Edits to a helical minibinder against a bacterial ACT domain

The surface covered by the binder was the face of a β-sheet, together with the loops and short stretches of helix at its rim. It offered aliphatic and aromatic side chains interspersed with charged ones, and belonged to an ACT domain-containing protein from Pseudomonadota. The binder, 92 residues long, lay across it with its first and third helices. All structures and outcomes described here were computed, and none was measured in an experiment.

The target sequence: MTATLVVALEVARALHAGDPASQLLRTIRDAGAQLYPMPAFAPGEPGERTFLIEAPPGSEAALCAKLLRMRGVEACYVKPQDAPP

The starting binder: SEEERRRIYRMLAKELIEELKKLVKKLSKRPSKKKKAKTYERVIKSLEAYLKTGKMSKSVLRNMAVAAFDVARAAQAEAEGGEGEEEEEEEG

Folding the sequences together gives this model.
């Protein structure tokens, strides 16, 4: 199960660079998650700002909620495994 | 590693197919969105072919990235629009 993260371009550039000052990157790593950038084949393609997060099972929603409060995070989506209660 | 990346992409492809089918059903109900729905149907078939053959290509990767972006943005807009008023939006 993965989460899909979409961020503003300047935030995406920090994530691509592995910037240790990136608060977003630190938050993801502190949660024990791994970040997988999506490919982009030209500037401005959606993949440039799109990332996959593989987090410990059951922690994806809490991580997404935390990331959505941070500057530059535009979306963080976790698939429901089944219908919401 | 490349094996780990392939596993993640297969998992993503399966998830995207399911989510795109939901979006297609939604979009097909609106005449102005039929073109977008057809685009997603083609992406679904591309991802299904990837899962069946195991062949990754630049086209499949781009489809995956665009689909992941669109699914996440649609879900986020739906969550934020829970109080929502629909505004007319134009895409350039």
């Amino acid at each position: 199960m993965t989460a899909t993260l979409v961020v503003a371009l300047e935030v995406a550039r920090a994530l691509h660079a592995g910037d240790p000052a990136s608060q977003l990157l630190r938050t993801i790593r502190d949660a024990g998650a791994q970040l997988y950038p999506m490919p982009a084949f030209a500037p401005g393609e959606p993949g440039e700002r799109t990332f996959l997060i593989e987090a410990p099972p059951g922690s994806e929603a809490a991580l997404c909620a935390k990331l959505l409060r941070m500057r530059g995070v535009e979306a963080c989506y976790v698939k429901p495994q089944d219908a919401p209660p | 590693s490349e094996e780990e990346r392939r596993r993640i992409y297969r998992m993503l492809a399966k998830e995207l197919i399911e989510e795109l089918k939901k979006l297609v059903k939604k979009l097909s109900k609106r005449p102005s969105k039929k073109k977008k729905a057809k685009t997603y149907e083609r992406v679904i078939k591309s991802l299904e072919a990837y899962l069946k053959t195991g062949k990754m290509s630049k086209s499949v990767l781009r489809n995956m990235a665009v689909a992941a972006f669109d699914v996440a943005r649609a879900a986020q807009a739906e969550a934020e629009g829970g109080e929502g008023e629909e505004e007319e939006e134009e895409e350039g």

Each design was made by editing the reference, meaning the best binder up to that point, and was then compared with it. The starting binder was the initial reference.

Design 1 introduced V66M, F69W, A75I and Q76I into the third helix, and ranked far lower. In the reference, the binder's Val66 rested on target Pro46, and its Phe69 sat among target Val6, Pro46 and Arg49. Further along, binder Ala75 met target Tyr77, and binder Gln76 met target Leu68 and Ala75. The variant could not be placed with confidence. Added bulk may have crowded this face, but no single edit could be blamed.

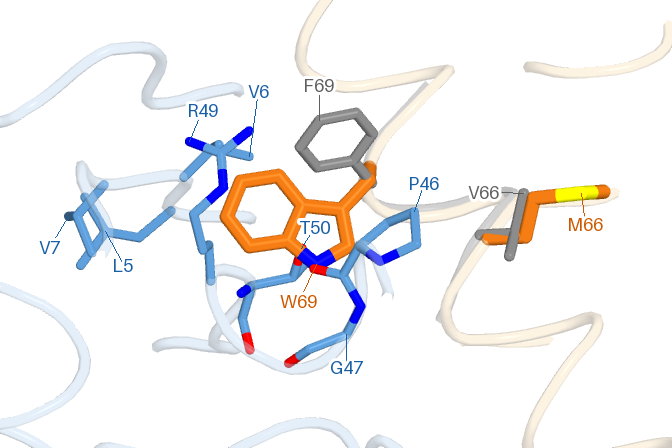
F69W and V66M near target Val6, Pro46 and Arg49, with the variant laid onto the earlier pose, old side chains in gray, new ones in orange and target residues in blue. Each close-up shows one of several predicted models, with close polar atoms joined by dashes; a bond that most other predictions lack is treated as absent in the text.

Design 2, with R62H, F69Y, R73V and Q76F, came out far behind in the prediction. The binder's Arg62 had packed on target Phe41 and formed a salt bridge with Glu45, whereas histidine only grazed both. Tyr69 kept the packing on target Val6 and Pro46 and hydrogen-bonded to Arg49, Val73 made no lasting contact, and Phe76 kept the glutamine's partners. Binder Glu19 also stopped packing on target Tyr77. The lost salt bridge was one plausible cost, since histidine is shorter than arginine and mostly uncharged.

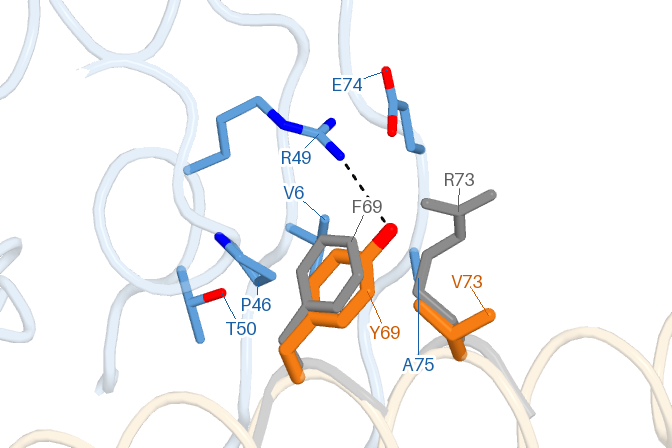
F69Y and R73V with target Val6, Pro46, Arg49 and Glu74.

Design 3 paired R62V with F69I, and its predicted affinity was far lower. No reliable pose emerged. Valine could not supply the charge that had paired with target Glu45, and isoleucine, though hydrophobic, lacks the flat ring that had lain against target Val6, Pro46 and Arg49. Either loss, or both, might have mattered.

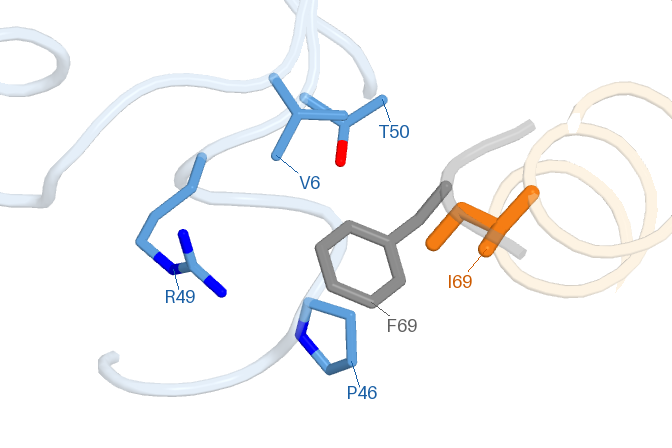
F69I beside target Val6, Pro46, Arg49 and Thr50.

Design 4 made I8L and E19D in the first helix, and was predicted to bind better. The binder's Ile8 had packed on target Tyr36 and Glu54, and leucine kept only Tyr36. Asp19 retained the glutamate's hydrogen bond and packing with target Tyr77, and formed a salt bridge with Lys79 where there had been only packing. The shorter acid probably placed its charge better, enough to offset binder Lys22 now lying near that same lysine, although leucine's preference for helices could also have helped. This design became the reference.

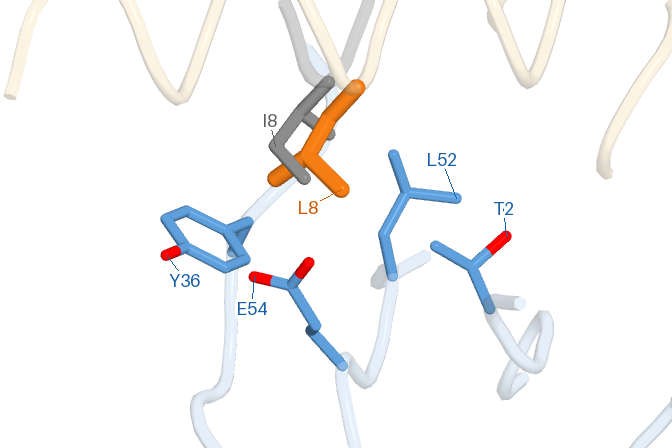
I8L among target Thr2, Tyr36, Leu52 and Glu54.

Design 5 combined E4A, R7L, L61I and F69L, and was far inferior by the score. The binder's Glu4 had no stable partner in the reference, but its Arg7 formed a salt bridge with target Glu54, and its Leu61 packed on target Pro39 and Phe41. The edits removed that charge pair, moved the branch point at position 61 and took away the ring at 69. The resulting pose was too uncertain to show which mattered most.

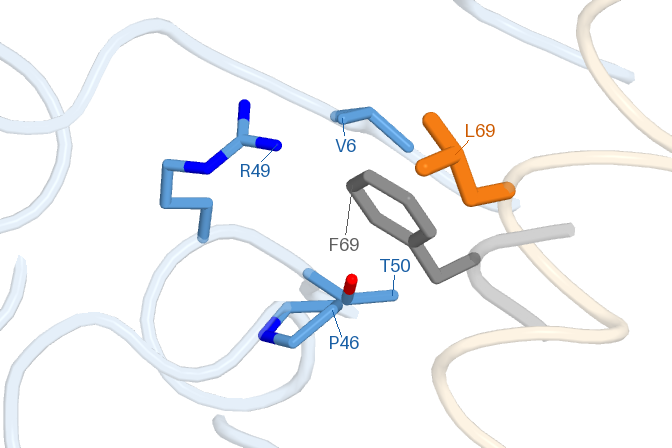
F69L with target Val6, Pro46, Arg49 and Thr50.

Design 6 carried L8N, L12T, E18Q and K58G, and ranked far below the reference. The binder's Leu8 had covered target Tyr36, and its Leu12 had covered Met38 and Leu52, a greasy patch that small polar side chains would be expected to suit poorly. The other edits removed the charge with which binder Glu18 paired with target Lys79, and the side chain that binder Lys58 laid on target Phe41. No convincing complex was modelled.

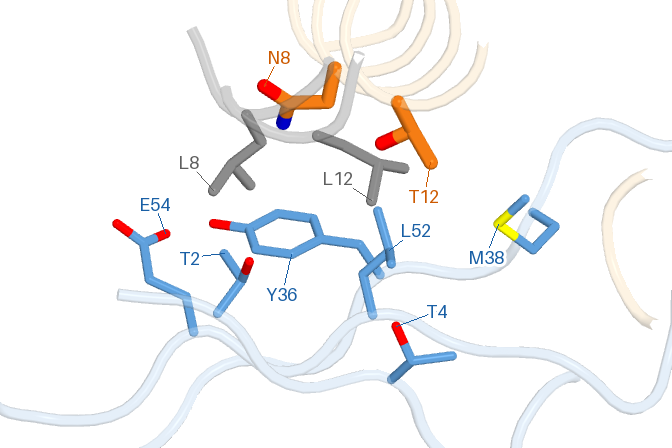
L8N and L12T near target Tyr36, Met38 and Leu52.

With M11N, L61Y, F69E and A72N, design 7 was predicted to bind far worse. The binder's Met11 had touched target Met1, and its Ala72 had fitted against target Thr4. Three nonpolar contact residues became polar or charged, while a larger ring replaced the leucine beside target Pro39 and Phe41. The binder found no dependable position, perhaps because burying polar groups is costly when they lack partners.

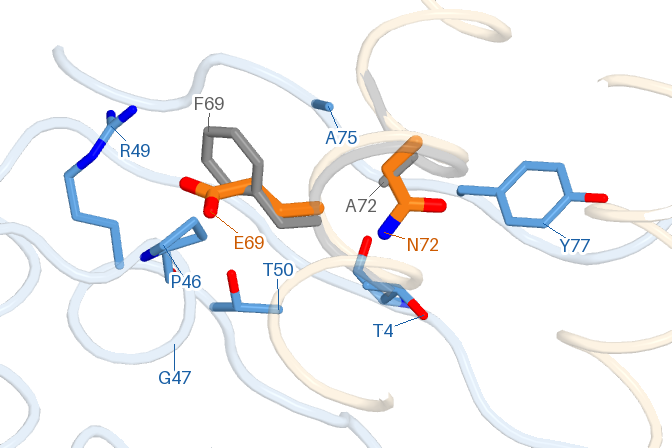
F69E and A72N, with the variant laid onto the earlier pose, near target Thr4, Pro46, Arg49 and Tyr77.

With E4T, V66W and R73K, design 8 came out ahead in the prediction. The binder's Arg73 had sat close to the like charge of target Arg49. Lysine instead packed on target Val6 and formed a salt bridge with Glu74, so a likely repulsion gave way to an attraction. Trp66 packed on target Pro46 as valine had, and the binder's new Thr4 just brushed target Tyr36 and Glu54. The lysine offered the clearest explanation, though it was not tested alone. All three edits passed into the new reference.

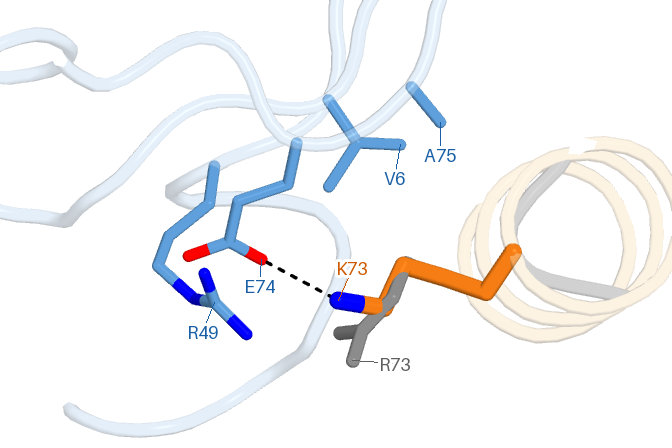
R73K among target Val6, Arg49, Glu74 and Ala75.

Design 9 made the conservative substitutions L8V, Y9F and E18D, and its predicted affinity was much lower. Where the binder's Leu8 had packed on target Tyr36, valine made only glancing contact with Thr2, Leu52 and Glu54. Binder Tyr9 had rested on target Met38, and phenylalanine met Leu52 instead. Asp18 preserved the packing and salt bridge with target Lys79. This pointed to positions 8 and 9, with valine perhaps too short to reach Tyr36.

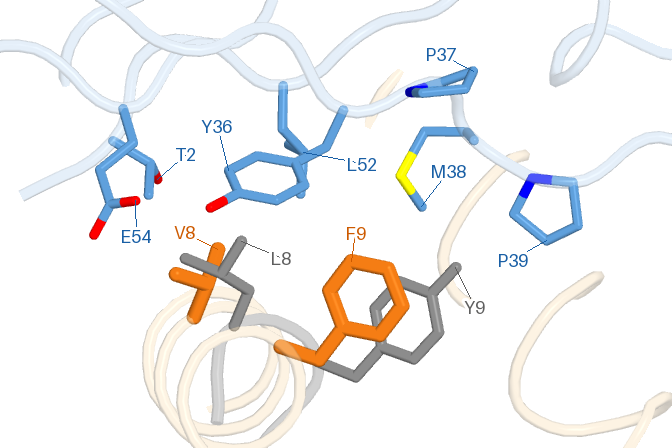
L8V and Y9F near target Tyr36, Met38, Leu52 and Glu54.

Design 10 brought together E15D, S32K, D70I and E91A, and ranked higher. The binder's Asp15 packed on target Lys79 just as glutamate had. Position 70 in the third helix and loop positions 32 and 91 made no persistent contact before or after, and binder Trp66 lost its packing on target Pro46. The contacts therefore did not explain the gain. This design took over as the reference.

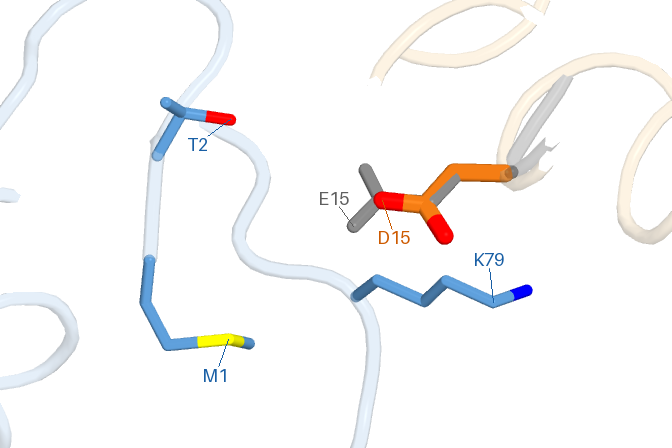
E15D with target Met1, Thr2 and Lys79.

Design 11, carrying E48Q and L61Q, ranked lower. Position 48, in the binder's second helix, stayed clear of the target. Binder Leu61 had packed on target Pro39 and Phe41, whereas glutamine met Pro39 and Ala40, and binder Lys58 lost Phe41 too. Binder Tyr9 gained a hydrogen bond to the backbone of target Pro37 and packing on Pro39 and Leu52, but these apparently did not make up for the weaker hold on the aromatic ring.

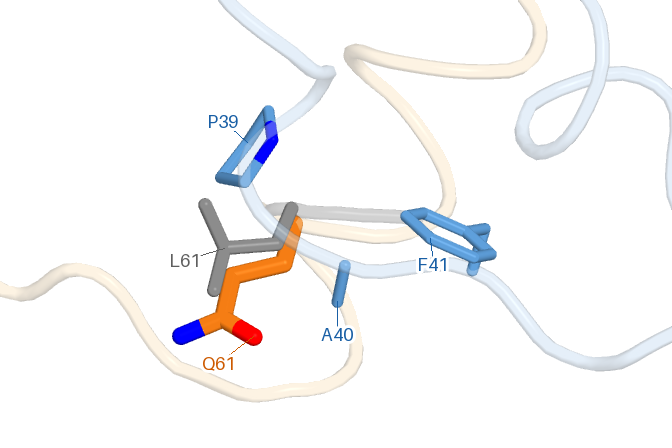
L61Q beside target Pro39, Ala40 and Phe41.

Design 12 contained L8F, A65V, F69Y and A75L, and was predicted to bind much worse. Every edit enlarged a contact residue, including the binder's Ala65 against target Met38 and its Ala75 against target Tyr77. Alanines let a helix approach closely, so crowding was a reasonable guess, but there was no trustworthy pose in which to check it.

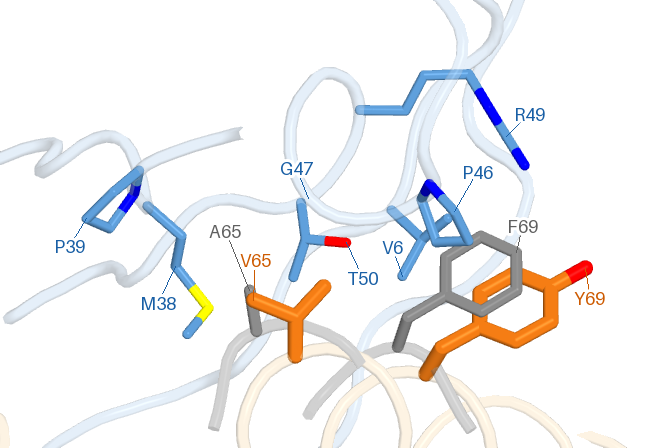
A65V and F69Y near target Val6, Met38, Pro46 and Arg49.

Design 13 joined L8N, R62V, M64W and F69D, and fell far behind in the prediction. It gave up the leucine on target Tyr36 and the salt bridge to target Glu45, and swapped the binder's flexible Met64, which lay on target Met38, for a bulky ring. Aspartate at 69 might in principle have paired with target Arg49, but could hardly replace the packing on Val6 and Pro46. The binding mode was left unresolved.

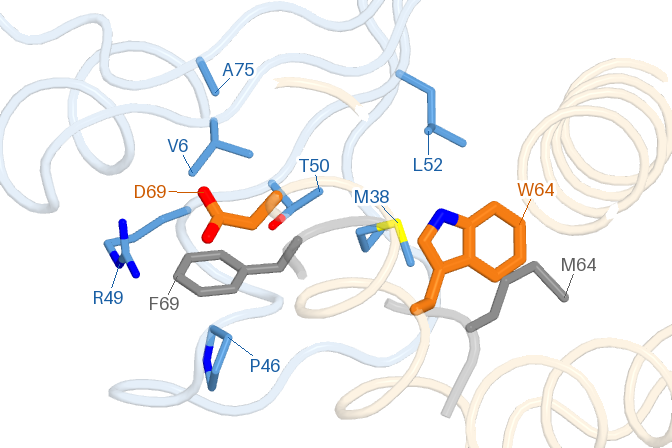
F69D and M64W with target Val6, Met38, Pro46 and Arg49.

Design 14, with I17V and G92S, ranked about level with the reference. Neither position 17 in the binder's first helix nor position 92 at its tail engaged the target, before or after, which fitted the lack of effect. The reference was retained.

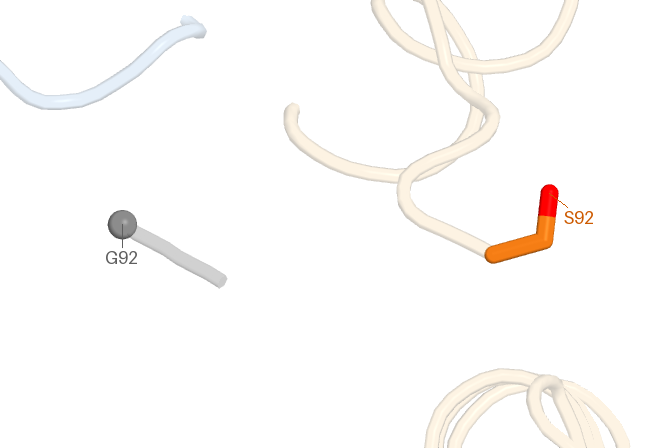
G92S, with the old binder laid onto the new pose and no target residue near enough to draw.

Design 15 combined I17V with L61Q, and was inferior by the score. Val17 stayed out of contact, while the binder's Gln61 again met target Pro39 and Ala40 rather than Phe41, and binder Lys58 again lost Phe41. New packing by binder Arg5 on target Tyr36 and Pro37, and by binder Leu8 on target Glu54, did not compensate. Since I17V had appeared harmless in design 14, and design 11 had shown the same shift, L61Q was the likely cause.

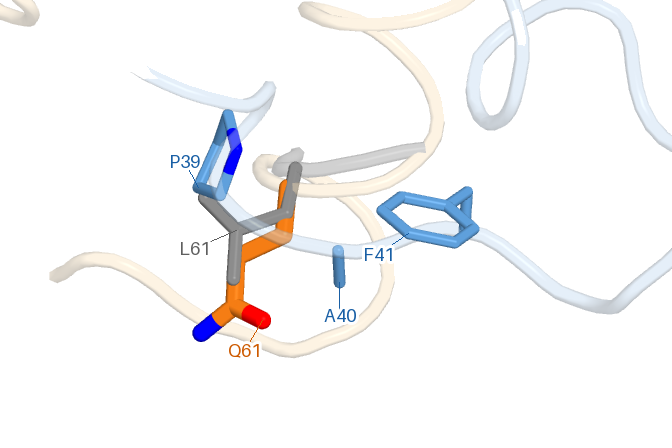
L61Q against target Pro39, Ala40 and Phe41.

Design 16 introduced L8F, Y9H, D19S and F69L, and ranked far lower. The edits altered the side chains lying on target Tyr36 and Met38, removed the acid that had engaged target Tyr77 and Lys79, and replaced the ring at position 69. With changes on both contacting helices and no credible pose, their effects could not be separated.

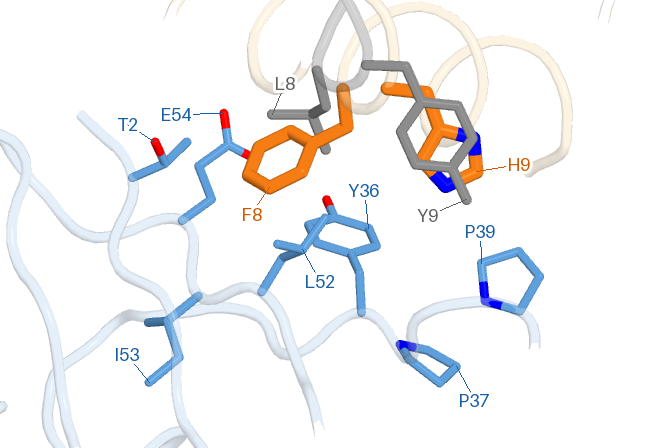
L8F and Y9H near target Tyr36, Pro37, Pro39 and Leu52.

The best binder overall was design 10, which had a confidently modelled interface and was predicted to bind far better than the start. It carried E4T, I8L, E15D, E19D, S32K, V66W, D70I, R73K and E91A.

Its sequence: SEETRRRLYRMLAKDLIEDLKKLVKKLSKRPKKKKKAKTYERVIKSLEAYLKTGKMSKSVLRNMAWAAFIVAKAAQAEAEGGEGEEEEEEAG

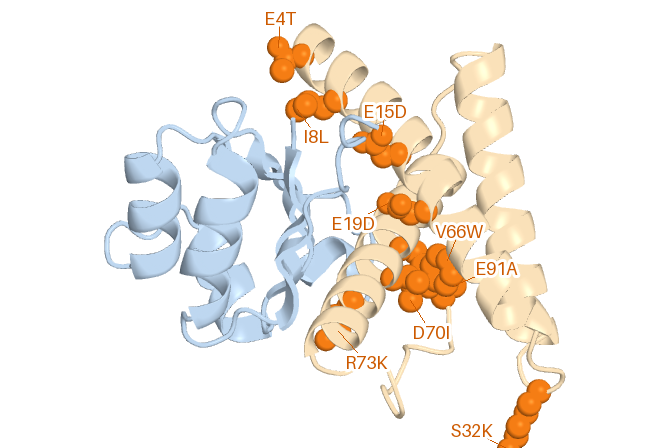
The final complex, with the target in pale blue, the binder in pale orange and the side chains that differ from the start as orange spheres.

Taken together, the predictions favored a nonpolar core on the binder: leucines at 8 and 12 over target Tyr36, Met38 and Leu52, Tyr9 and Met64 against Met38, Leu61 on Pro39 and Phe41, and Phe69 among Val6, Pro46 and Arg49. Every design that replaced Phe69 ranked far lower, although each carried other edits too. The binder's alanines at 65, 72 and 75 seemed best left small, with the same caveat.

Around that core, the predictions favored matched charges: binder Glu18 and Asp19 for target Lys79, with Asp19 also hydrogen-bonding to Tyr77, binder Arg62 for target Glu45, and binder Lys73 for target Glu74. They argued against putting polar residues in place of the packing leucines, enlarging several close contacts at once, or giving up the arginine at 62.